# Reshaping an antibody interface around an arginine

An arginine on a loop of the target sits at the heart of this binding site, surrounded by glutamates and tyrosines from the antibody. The target is a pentapeptide repeat-containing protein from Eubacteriales, possibly a single domain of it, and the binder is an antibody Fv. All structures and outcomes here are computed rather than measured, so the predicted effects on binding may be mistaken.

Target sequence: MCKFTISGECFFEECSLKGCNFKDINFASTQFNRCNLSKADFRGAYGYNIDINSNILKKAKFSFPEVTSLLSSLDIIID

Starting design: VH: QVQLQESGAEVMKPGASVKISCKATGYSITDAYTEWVKQRPGHGLEWIGEIIVEYDVTYYNEKFKGKATFTADTSSNTAYMQLSSLTSEDSAVYYCARYRKGSSYWGQGTTLTVSS VL: DIELTQSPATLSVTPGDSVSLSCRASQSVVFLLHWYQQKSHESPRLLIKYADELMSGIPSRFSGSGSGTDFTLSINSVETEDFGMYFCQQNKKKPYTFGGGTKLEIK

A model of the two together, with the target as the first chain:
Amino acid sequence: MCKFTISGECFFEECSLKGCNFKDINFASTQFNRCNLSKADFRGAYGYNIDINSNILKKAKFSFPEVTSLLSSLDIIID
Amino acid sequence: QVQLQESGAEVMKPGASVKISCKATGYSITDAYTEWVKQRPGHGLEWIGEIIVEYDVTYYNEKFKGKATFTADTSSNTAYMQLSSLTSEDSAVYYCARYRKGSSYWGQGTTLTVSS
Amino acid sequence: DIELTQSPATLSVTPGDSVSLSCRASQSVVFLLHWYQQKSHESPRLLIKYADELMSGIPSRFSGSGSGTDFTLSINSVETEDFGMYFCQQNKKKPYTFGGGTKLEIK
């Protein structure tokens, strides 16, 4: 189910997206919460906001450098 | 028609283990998340964790890692929580709940008393 | 962990009064906040999901509002069956914490 935040950004809540092809997509700060993203393909994608503790990412595919955005789940500073 | 029936009250000695059952009717446990919650007087409600049977995934609140273990038996449509190395701090009411897309249905609760 | 602070801790009211219960989150939970009622010796009952979505079978005198960090549960014209505990819970970040509760009691 896609919902919008106060600022109008898309929000995926509890979606089954297993194995989905998201290659090269600009997600424009789209958030994912409680989603099954296992085996989903995010290579070349950017602008996603994925908390690794709130989503299932088993065998999901990502590309450097955008994959480093997942580290924001650790509340660390990356410059 | 969604119902969750938990196992009955337990009185246990410190150091023991207990296994609480949560039998679901009106839905398959593979179609929703099973949540576990602890309630003690004066401590409110604490989320223990969840099991997502469809995806073979469990998540535990860090406070309950090593204390709680979730399993499920799809043939009996029953989820389980085992609590190990019991102490008096484990005395509480324990709920299971079916969670799907914001909606939750709760079992009746299992009262656990741990006393020497 | 995201802390949820409910206020007031206790509301003493007469049936027919209208009340508002507050839940404040230590960081944004967007709209991922649920409200529960718990009567004595009963399990919690979901009243409102996703901040403002009233559950089927819950009287329309209950409503929810808010987003981000500030959330309100409103009860217009409290009835005698409404007395009990009210909890908020966030579902944005694990662990999915609950507020400390507000007790609604007869004056």

Numbering runs sequentially along each chain rather than following an antibody scheme. Antibody residues are marked HC (heavy chain) or LC (light chain), and unmarked residues belong to the target.

The central arginine is Arg34. At the start it forms salt bridges with HC Glu35 and HC Glu50, hydrogen-bonds to LC Asn91, and lies against HC Tyr33, HC Tyr99 and LC Tyr96. To one side, CDR-H2 meets the loop residues Asn36 and Ile56. To the other, CDR-L1 covers a strand surface around Phe11 and Glu13. Each design below is built on, and compared with, the best so far, called the working design.

## HC Y55E + Y59W + K101H

With HC Y55E + Y59W + K101H, predicted affinity rises. In CDR-H2, HC Tyr55 simply rests against Asn36 and Ile56. Glutamate keeps those contacts and adds a salt bridge to Lys18, hydrogen bonds to Asn36 and Ser38, and a bond from its backbone to Lys58. A carboxylate is a natural partner for this cluster of hydrogen-bond donors.

Nearby, HC Trp59 settles against Asn53, which the tyrosine only grazed. In CDR-H3, HC His101 retains the lysine's backbone hydrogen bond to Glu14. The glutamate makes the richest new contacts, but the gain belongs to the three changes together, and all enter the working design.

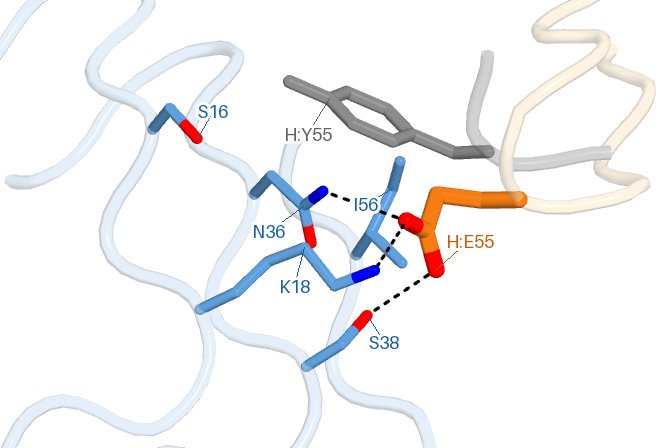
HC Y55E beside Lys18, Asn36, Ser38 and Ile56, with the old side chain in gray, the new one in orange and target residues in blue. Each close-up shows one of several predicted models, with close polar atoms joined by dashes; the text goes by what most predictions agree on, which may be fewer bonds.

## HC E55K + D56E and LC F31N

The design carrying HC E55K + D56E and LC F31N comes out far behind in the prediction. It has no reliable docked structure, so only the earlier contacts can guide us. Lysine at HC 55 would put a positive charge near Lys18, in place of a salt bridge. In CDR-L1, asparagine removes the ring that lay against Lys3, Phe11 and Glu13. HC D56E lengthens a residue that bonded to Lys58 through its backbone. Charge repulsion and lost packing are both plausible causes, and the working design stays as it is.

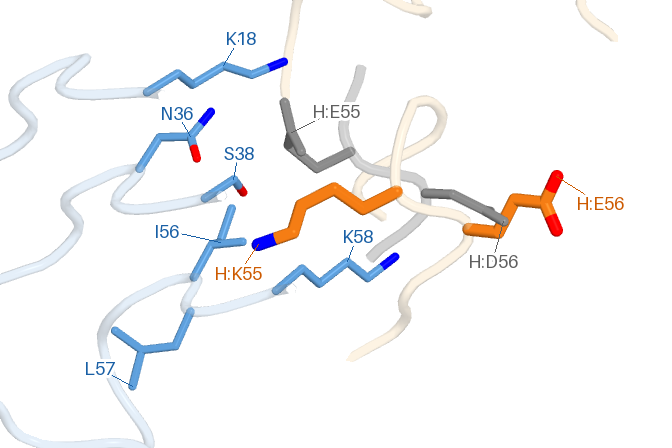
HC E55K + D56E, laid onto the earlier design's pose, near Lys18, Asn36, Ser38, Ile56 and Lys58.

## LC Y96W

LC Y96W makes predicted affinity fall sharply. This CDR-L3 position touches Arg34 with either ring, but its neighbors are affected. LC Asn91 loses its hydrogen bond to Arg34, and HC Tyr33 loses its bond to that residue's backbone. A new bond from HC Tyr99 to Glu14 does not make up the difference. The larger indole probably disturbs the arrangement around the arginine, and tyrosine is retained.

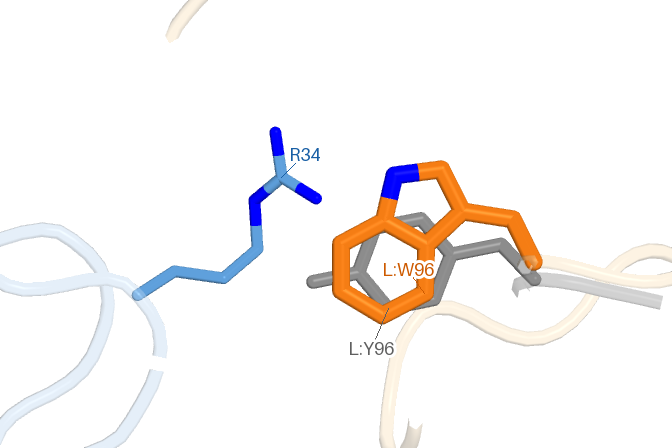
LC Y96W next to Arg34.

## LC Y50R

Predicted affinity falls with LC Y50R. The CDR-L2 tyrosine lies against Met1 and Glu13, while arginine forms a salt bridge with Glu13 and gives up Met1. Elsewhere, LC Val30 loses contact with Phe11, and HC Asp56 loses its backbone bond to Lys58. An exposed salt bridge competes with water and may be worth less here than the packing of a ring. The change is dropped.

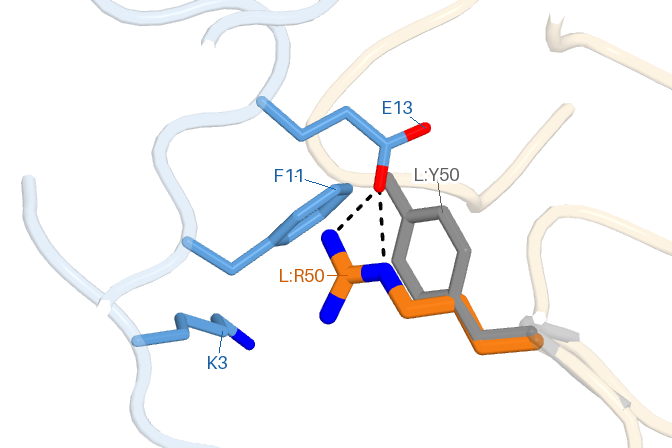
LC Y50R with Lys3, Phe11 and Glu13, the old binder laid onto the new pose.

## HC W59N + H101N and LC F31M

Combining HC W59N + H101N with LC F31M gives a large drop in predicted affinity, and the model finds no convincing placement for the antibody. Three rings disappear at once: HC Trp59 against Asn53, HC His101 beside Glu14, and LC Phe31 over Lys3, Phe11 and Glu13. Smaller or more flexible side chains may cover these surfaces poorly, though no single change can be blamed. None is kept.

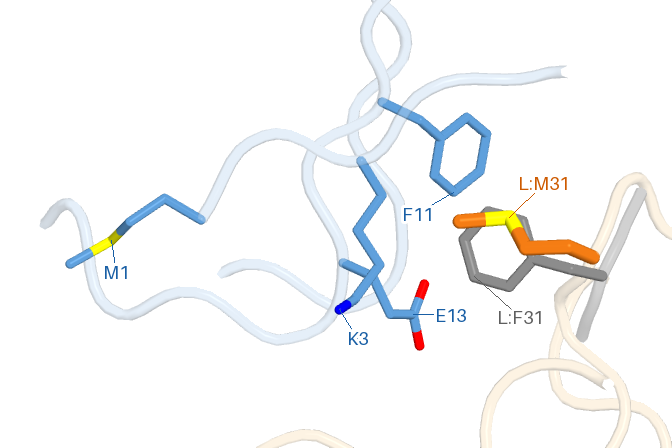
LC F31M near Met1, Lys3, Phe11 and Glu13.

## HC Y33T + Y99S

HC Y33T + Y99S comes out ahead in the prediction. Both tyrosines flank Arg34, one from CDR-H1 and the other from CDR-H3. HC Thr33 hardly reaches the arginine, whereas HC Ser99 still hydrogen-bonds to it, without the tyrosine's packing on Arg34 and Glu14. LC Asn91 now rests against Arg34, but the salt bridge from HC Glu35 goes, as does the contact of LC Tyr50 with Met1.

With so much lost, the contacts do not readily explain the gain. One possibility is that the smaller side chains relieve crowding while preserving a hydroxyl partner for the arginine. Both join the working design.

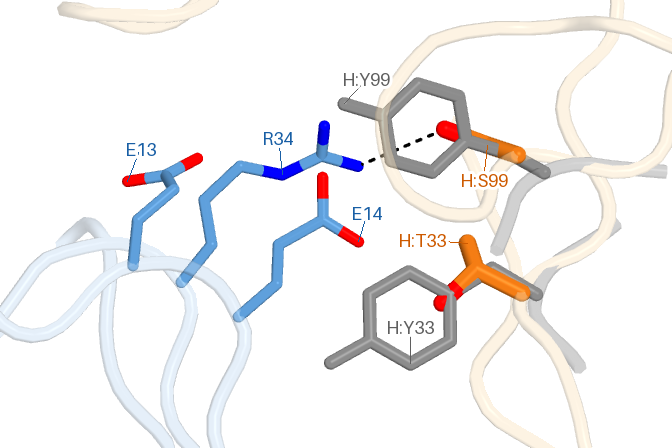
HC Y33T + Y99S around Arg34, with Glu13 and Glu14 also drawn.

## HC I52V + S99T and LC Y50V

For HC I52V + S99T and LC Y50V, predicted affinity falls. HC Val52 touches Ile56 as isoleucine did, and HC Trp59 shifts its contact from Asn53 to Ile56. HC Thr99 fails to reproduce serine's hydrogen bond to Arg34, perhaps because its extra methyl restricts where the hydroxyl can point. LC Val50 no longer lies against Glu13 and only brushes Met1 and Lys3. Either loss could matter, and the set is discarded.

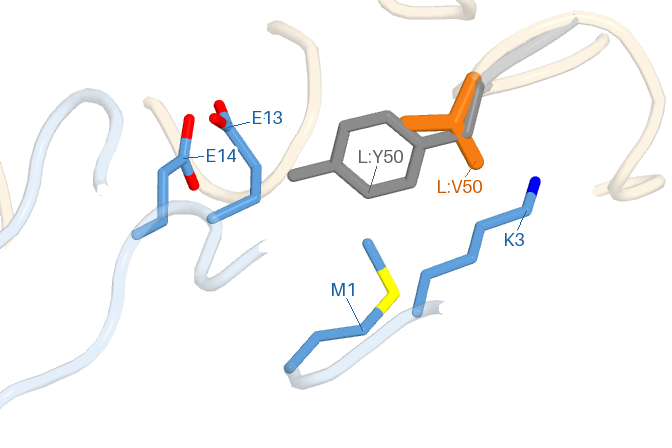
LC Y50V with Met1, Lys3, Glu13 and Glu14.

## HC S99W and LC L32F + N91R

The prediction puts HC S99W with LC L32F + N91R far behind, with no dependable binding geometry. In the working design, HC Ser99 and LC Asn91 both hydrogen-bond to Arg34, and LC Leu32 fits against Phe11 and Glu13. All three replacements are bulkier, and LC Arg91 would bring a positive charge close to Arg34. Crowding and repulsion are reasonable guesses, and the changes go no further.

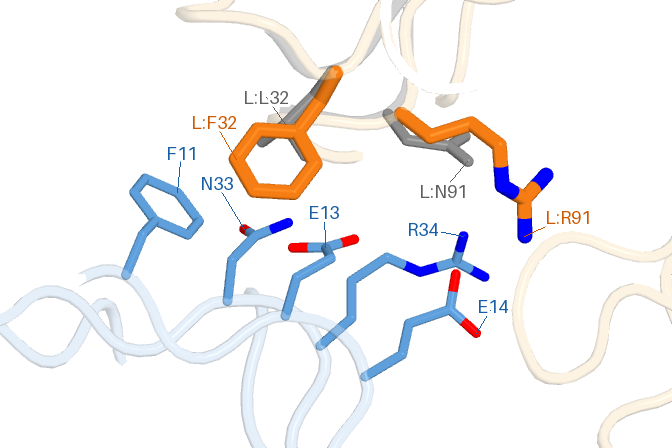
LC L32F + N91R, laid onto the earlier design's pose, near Phe11, Glu13, Glu14, Asn33 and Arg34.

## HC D56Q

HC D56Q leaves predicted affinity essentially unchanged. In this comparison, both aspartate and glutamine make only glancing contact with Lys58. The side chain's negative charge therefore seems to contribute little, despite the nearby lysine. Aspartate stays in the working design.

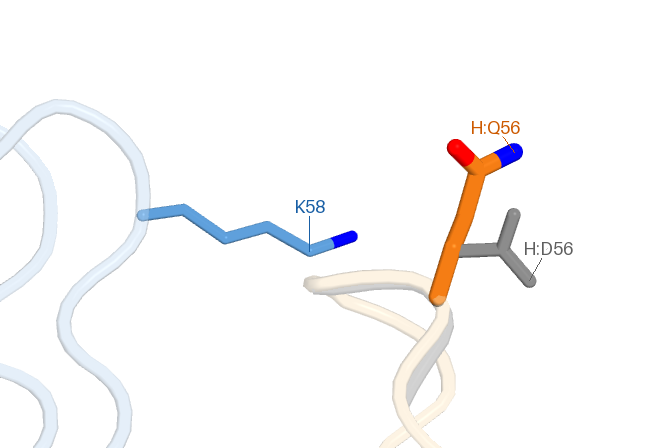
HC D56Q beside Lys58.

## HC S99A and LC Y50R

Pairing HC S99A with LC Y50R lowers predicted affinity. Alanine has no hydroxyl to bond with Arg34, and LC Asn91 loses its bond to the arginine too. LC Arg50 again forms a salt bridge with Glu13. It also makes a backbone hydrogen bond to Lys3, but sits close to that residue's positive charge.

HC Val57 loses contact with Ile56, and added salt bridges from HC Glu35 to Arg34 and HC Glu54 to Lys18 do not rescue the design. Since LC Y50R is unfavorable alone, the cost of the alanine remains uncertain. Neither change is adopted.

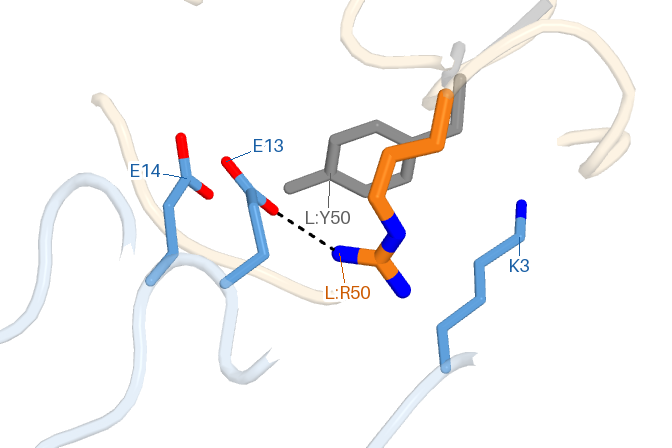
LC Y50R among Lys3, Glu13 and Glu14.

## HC V57L

With HC V57L, predicted affinity falls steeply. Valine and leucine both touch Ile56 from CDR-H2, and the design even gains contacts, from HC Glu54 to Lys18 and LC Tyr50 to Met1. These interactions do not account for the result. The shorter, beta-branched valine may suit the loop's shape better, and it remains.

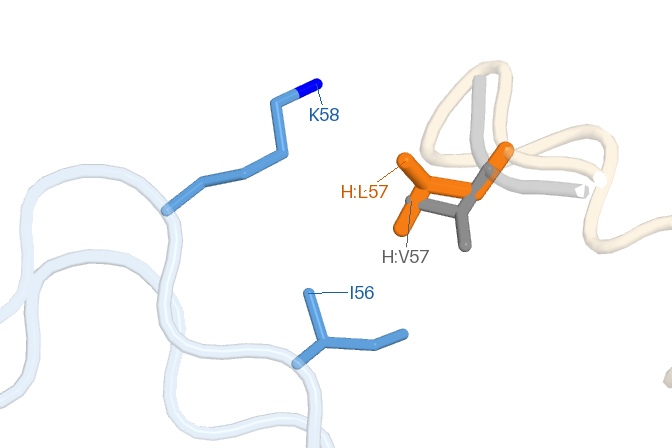
HC V57L near Ile56 and Lys58.

## HC G102D and LC N91L + K92S

HC G102D with LC N91L + K92S comes out far behind in the prediction and yields no trustworthy complex. Leucine cannot supply the side-chain hydrogen bond that LC Asn91 makes to Arg34. Aspartate at HC 102, in CDR-H3, would add negative charge near Glu14, where glycine makes little contact. LC Lys92 only skims Gln31 and Asn33, so its replacement is harder to interpret. The working design keeps all three original residues.

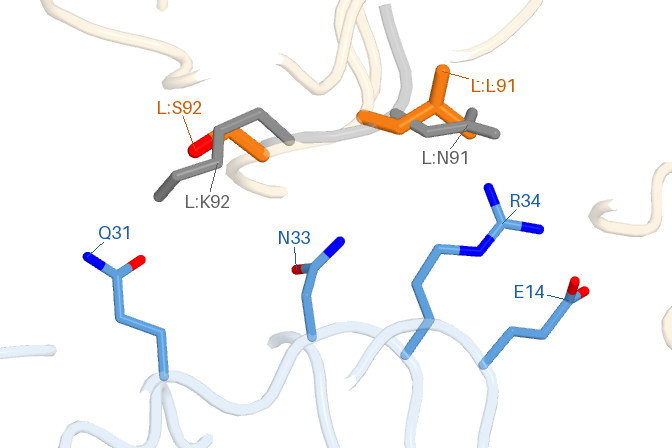
LC N91L + K92S with Glu14, Gln31, Asn33 and Arg34.

## LC V30W

Predicted affinity rises with LC V30W. In CDR-L1, valine touches Thr5 and Phe11, whereas tryptophan spreads across Phe11, Gln31 and Asn33. LC Phe31 trades Lys3 for the hydrophobic Phe4 and Ile6, and HC His101 gains contact with Cys2.

LC Leu32 loses Phe11, and LC Glu53 loses its salt bridge to Lys3. Broader aromatic coverage of the strands appears to outweigh these losses. This single change earns the credit and is carried forward.

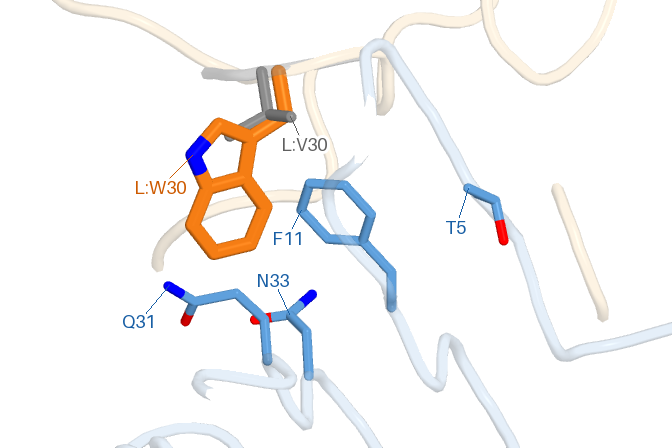
LC V30W with Thr5, Phe11, Gln31 and Asn33.

## HC T33G + S99G and LC L32V

Introducing HC T33G + S99G and LC L32V brings a large fall in predicted affinity. HC Gly33 has no stable contact with the target, and HC Gly99 lacks serine's hydrogen bond to Arg34. LC Val32 keeps Glu13 but loses Asn33. LC Phe31 returns to Lys3 and Glu13 at the expense of Phe4 and Ile6, HC His101 leaves Cys2, and LC Tyr50 gains a bond to Glu14. Trimming this far may leave gaps and loosen the loops. The changes are set aside.

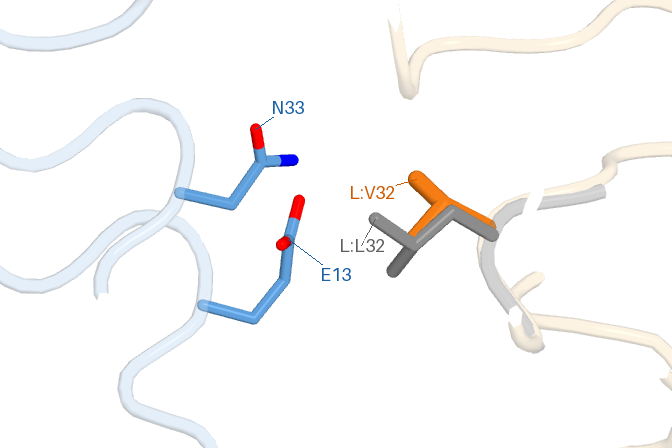
LC L32V beside Glu13 and Asn33.

## LC Y96M

The LC Y96M design comes out behind in the prediction. Methionine still touches Arg34, but both HC Ser99 and LC Asn91 lose their hydrogen bonds to it. Tryptophan here also broke the LC Asn91 bond, which suggests that tyrosine has the shape to hold the arginine in place for its polar partners. Tyrosine stays.

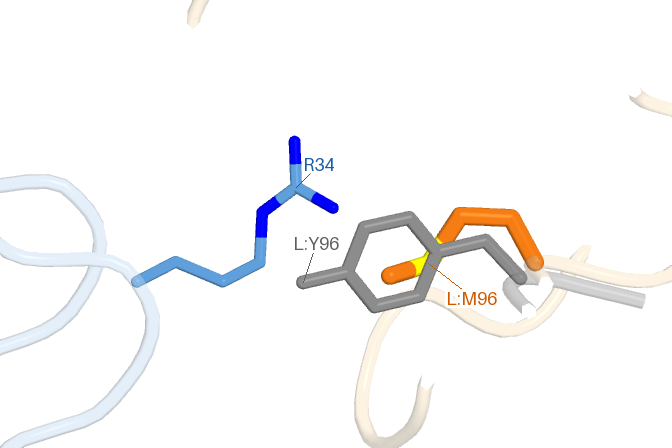
LC Y96M against Arg34.

## The resulting design

The best design overall carries HC Y33T + Y55E + Y59W + Y99S + K101H and LC V30W. Its predicted affinity is far above that of the starting design, and its interface is modelled with confidence.

Final design: VH: QVQLQESGAEVMKPGASVKISCKATGYSITDATTEWVKQRPGHGLEWIGEIIVEEDVTWYNEKFKGKATFTADTSSNTAYMQLSSLTSEDSAVYYCARSRHGSSYWGQGTTLTVSS VL: DIELTQSPATLSVTPGDSVSLSCRASQSVWFLLHWYQQKSHESPRLLIKYADELMSGIPSRFSGSGSGTDFTLSINSVETEDFGMYFCQQNKKKPYTFGGGTKLEIK

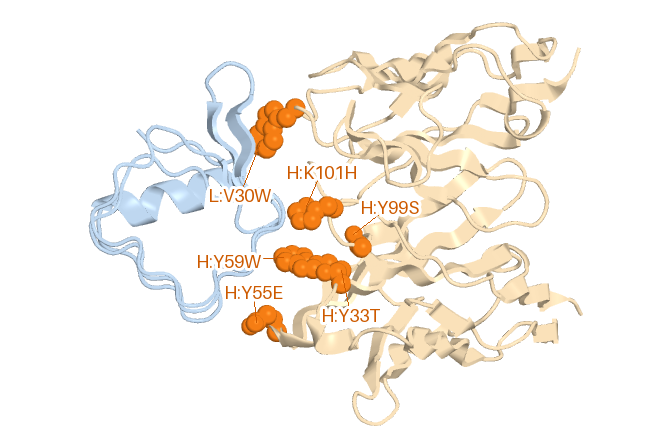
The whole final complex, with the target in pale blue, the binder in pale orange and side chains that differ from the start as orange spheres.

## What this target wants

At Arg34, the predictions favor a precise setting: a salt bridge from HC Glu50, hydrogen bonds from HC Ser99 and LC Asn91, and the ring of LC Tyr96 alongside. Threonine at HC 33 and serine at HC 99 are preferred as a pair over tyrosines, while designs with glycine at both, or without the HC 99 hydrogen bond, fare worse.

In CDR-H2, the favored design offers glutamate at HC 55 to Lys18, Asn36 and Ser38. It places HC Ile52 and HC Val57 against Ile56, and HC Trp59 against Asn53. On the strands, the predictions favor broad hydrophobic and aromatic coverage, with LC Trp30 and LC Phe31 over Phe11, and LC Leu32 and LC Tyr50 against Glu13.

The clearest things to avoid, each predicted to weaken binding on its own, are tryptophan or methionine at LC 96, leucine at HC 57 and arginine at LC 50. Combined changes also argue, less firmly, against positive charge facing Lys18 or Arg34 and against removing the ring at LC 31.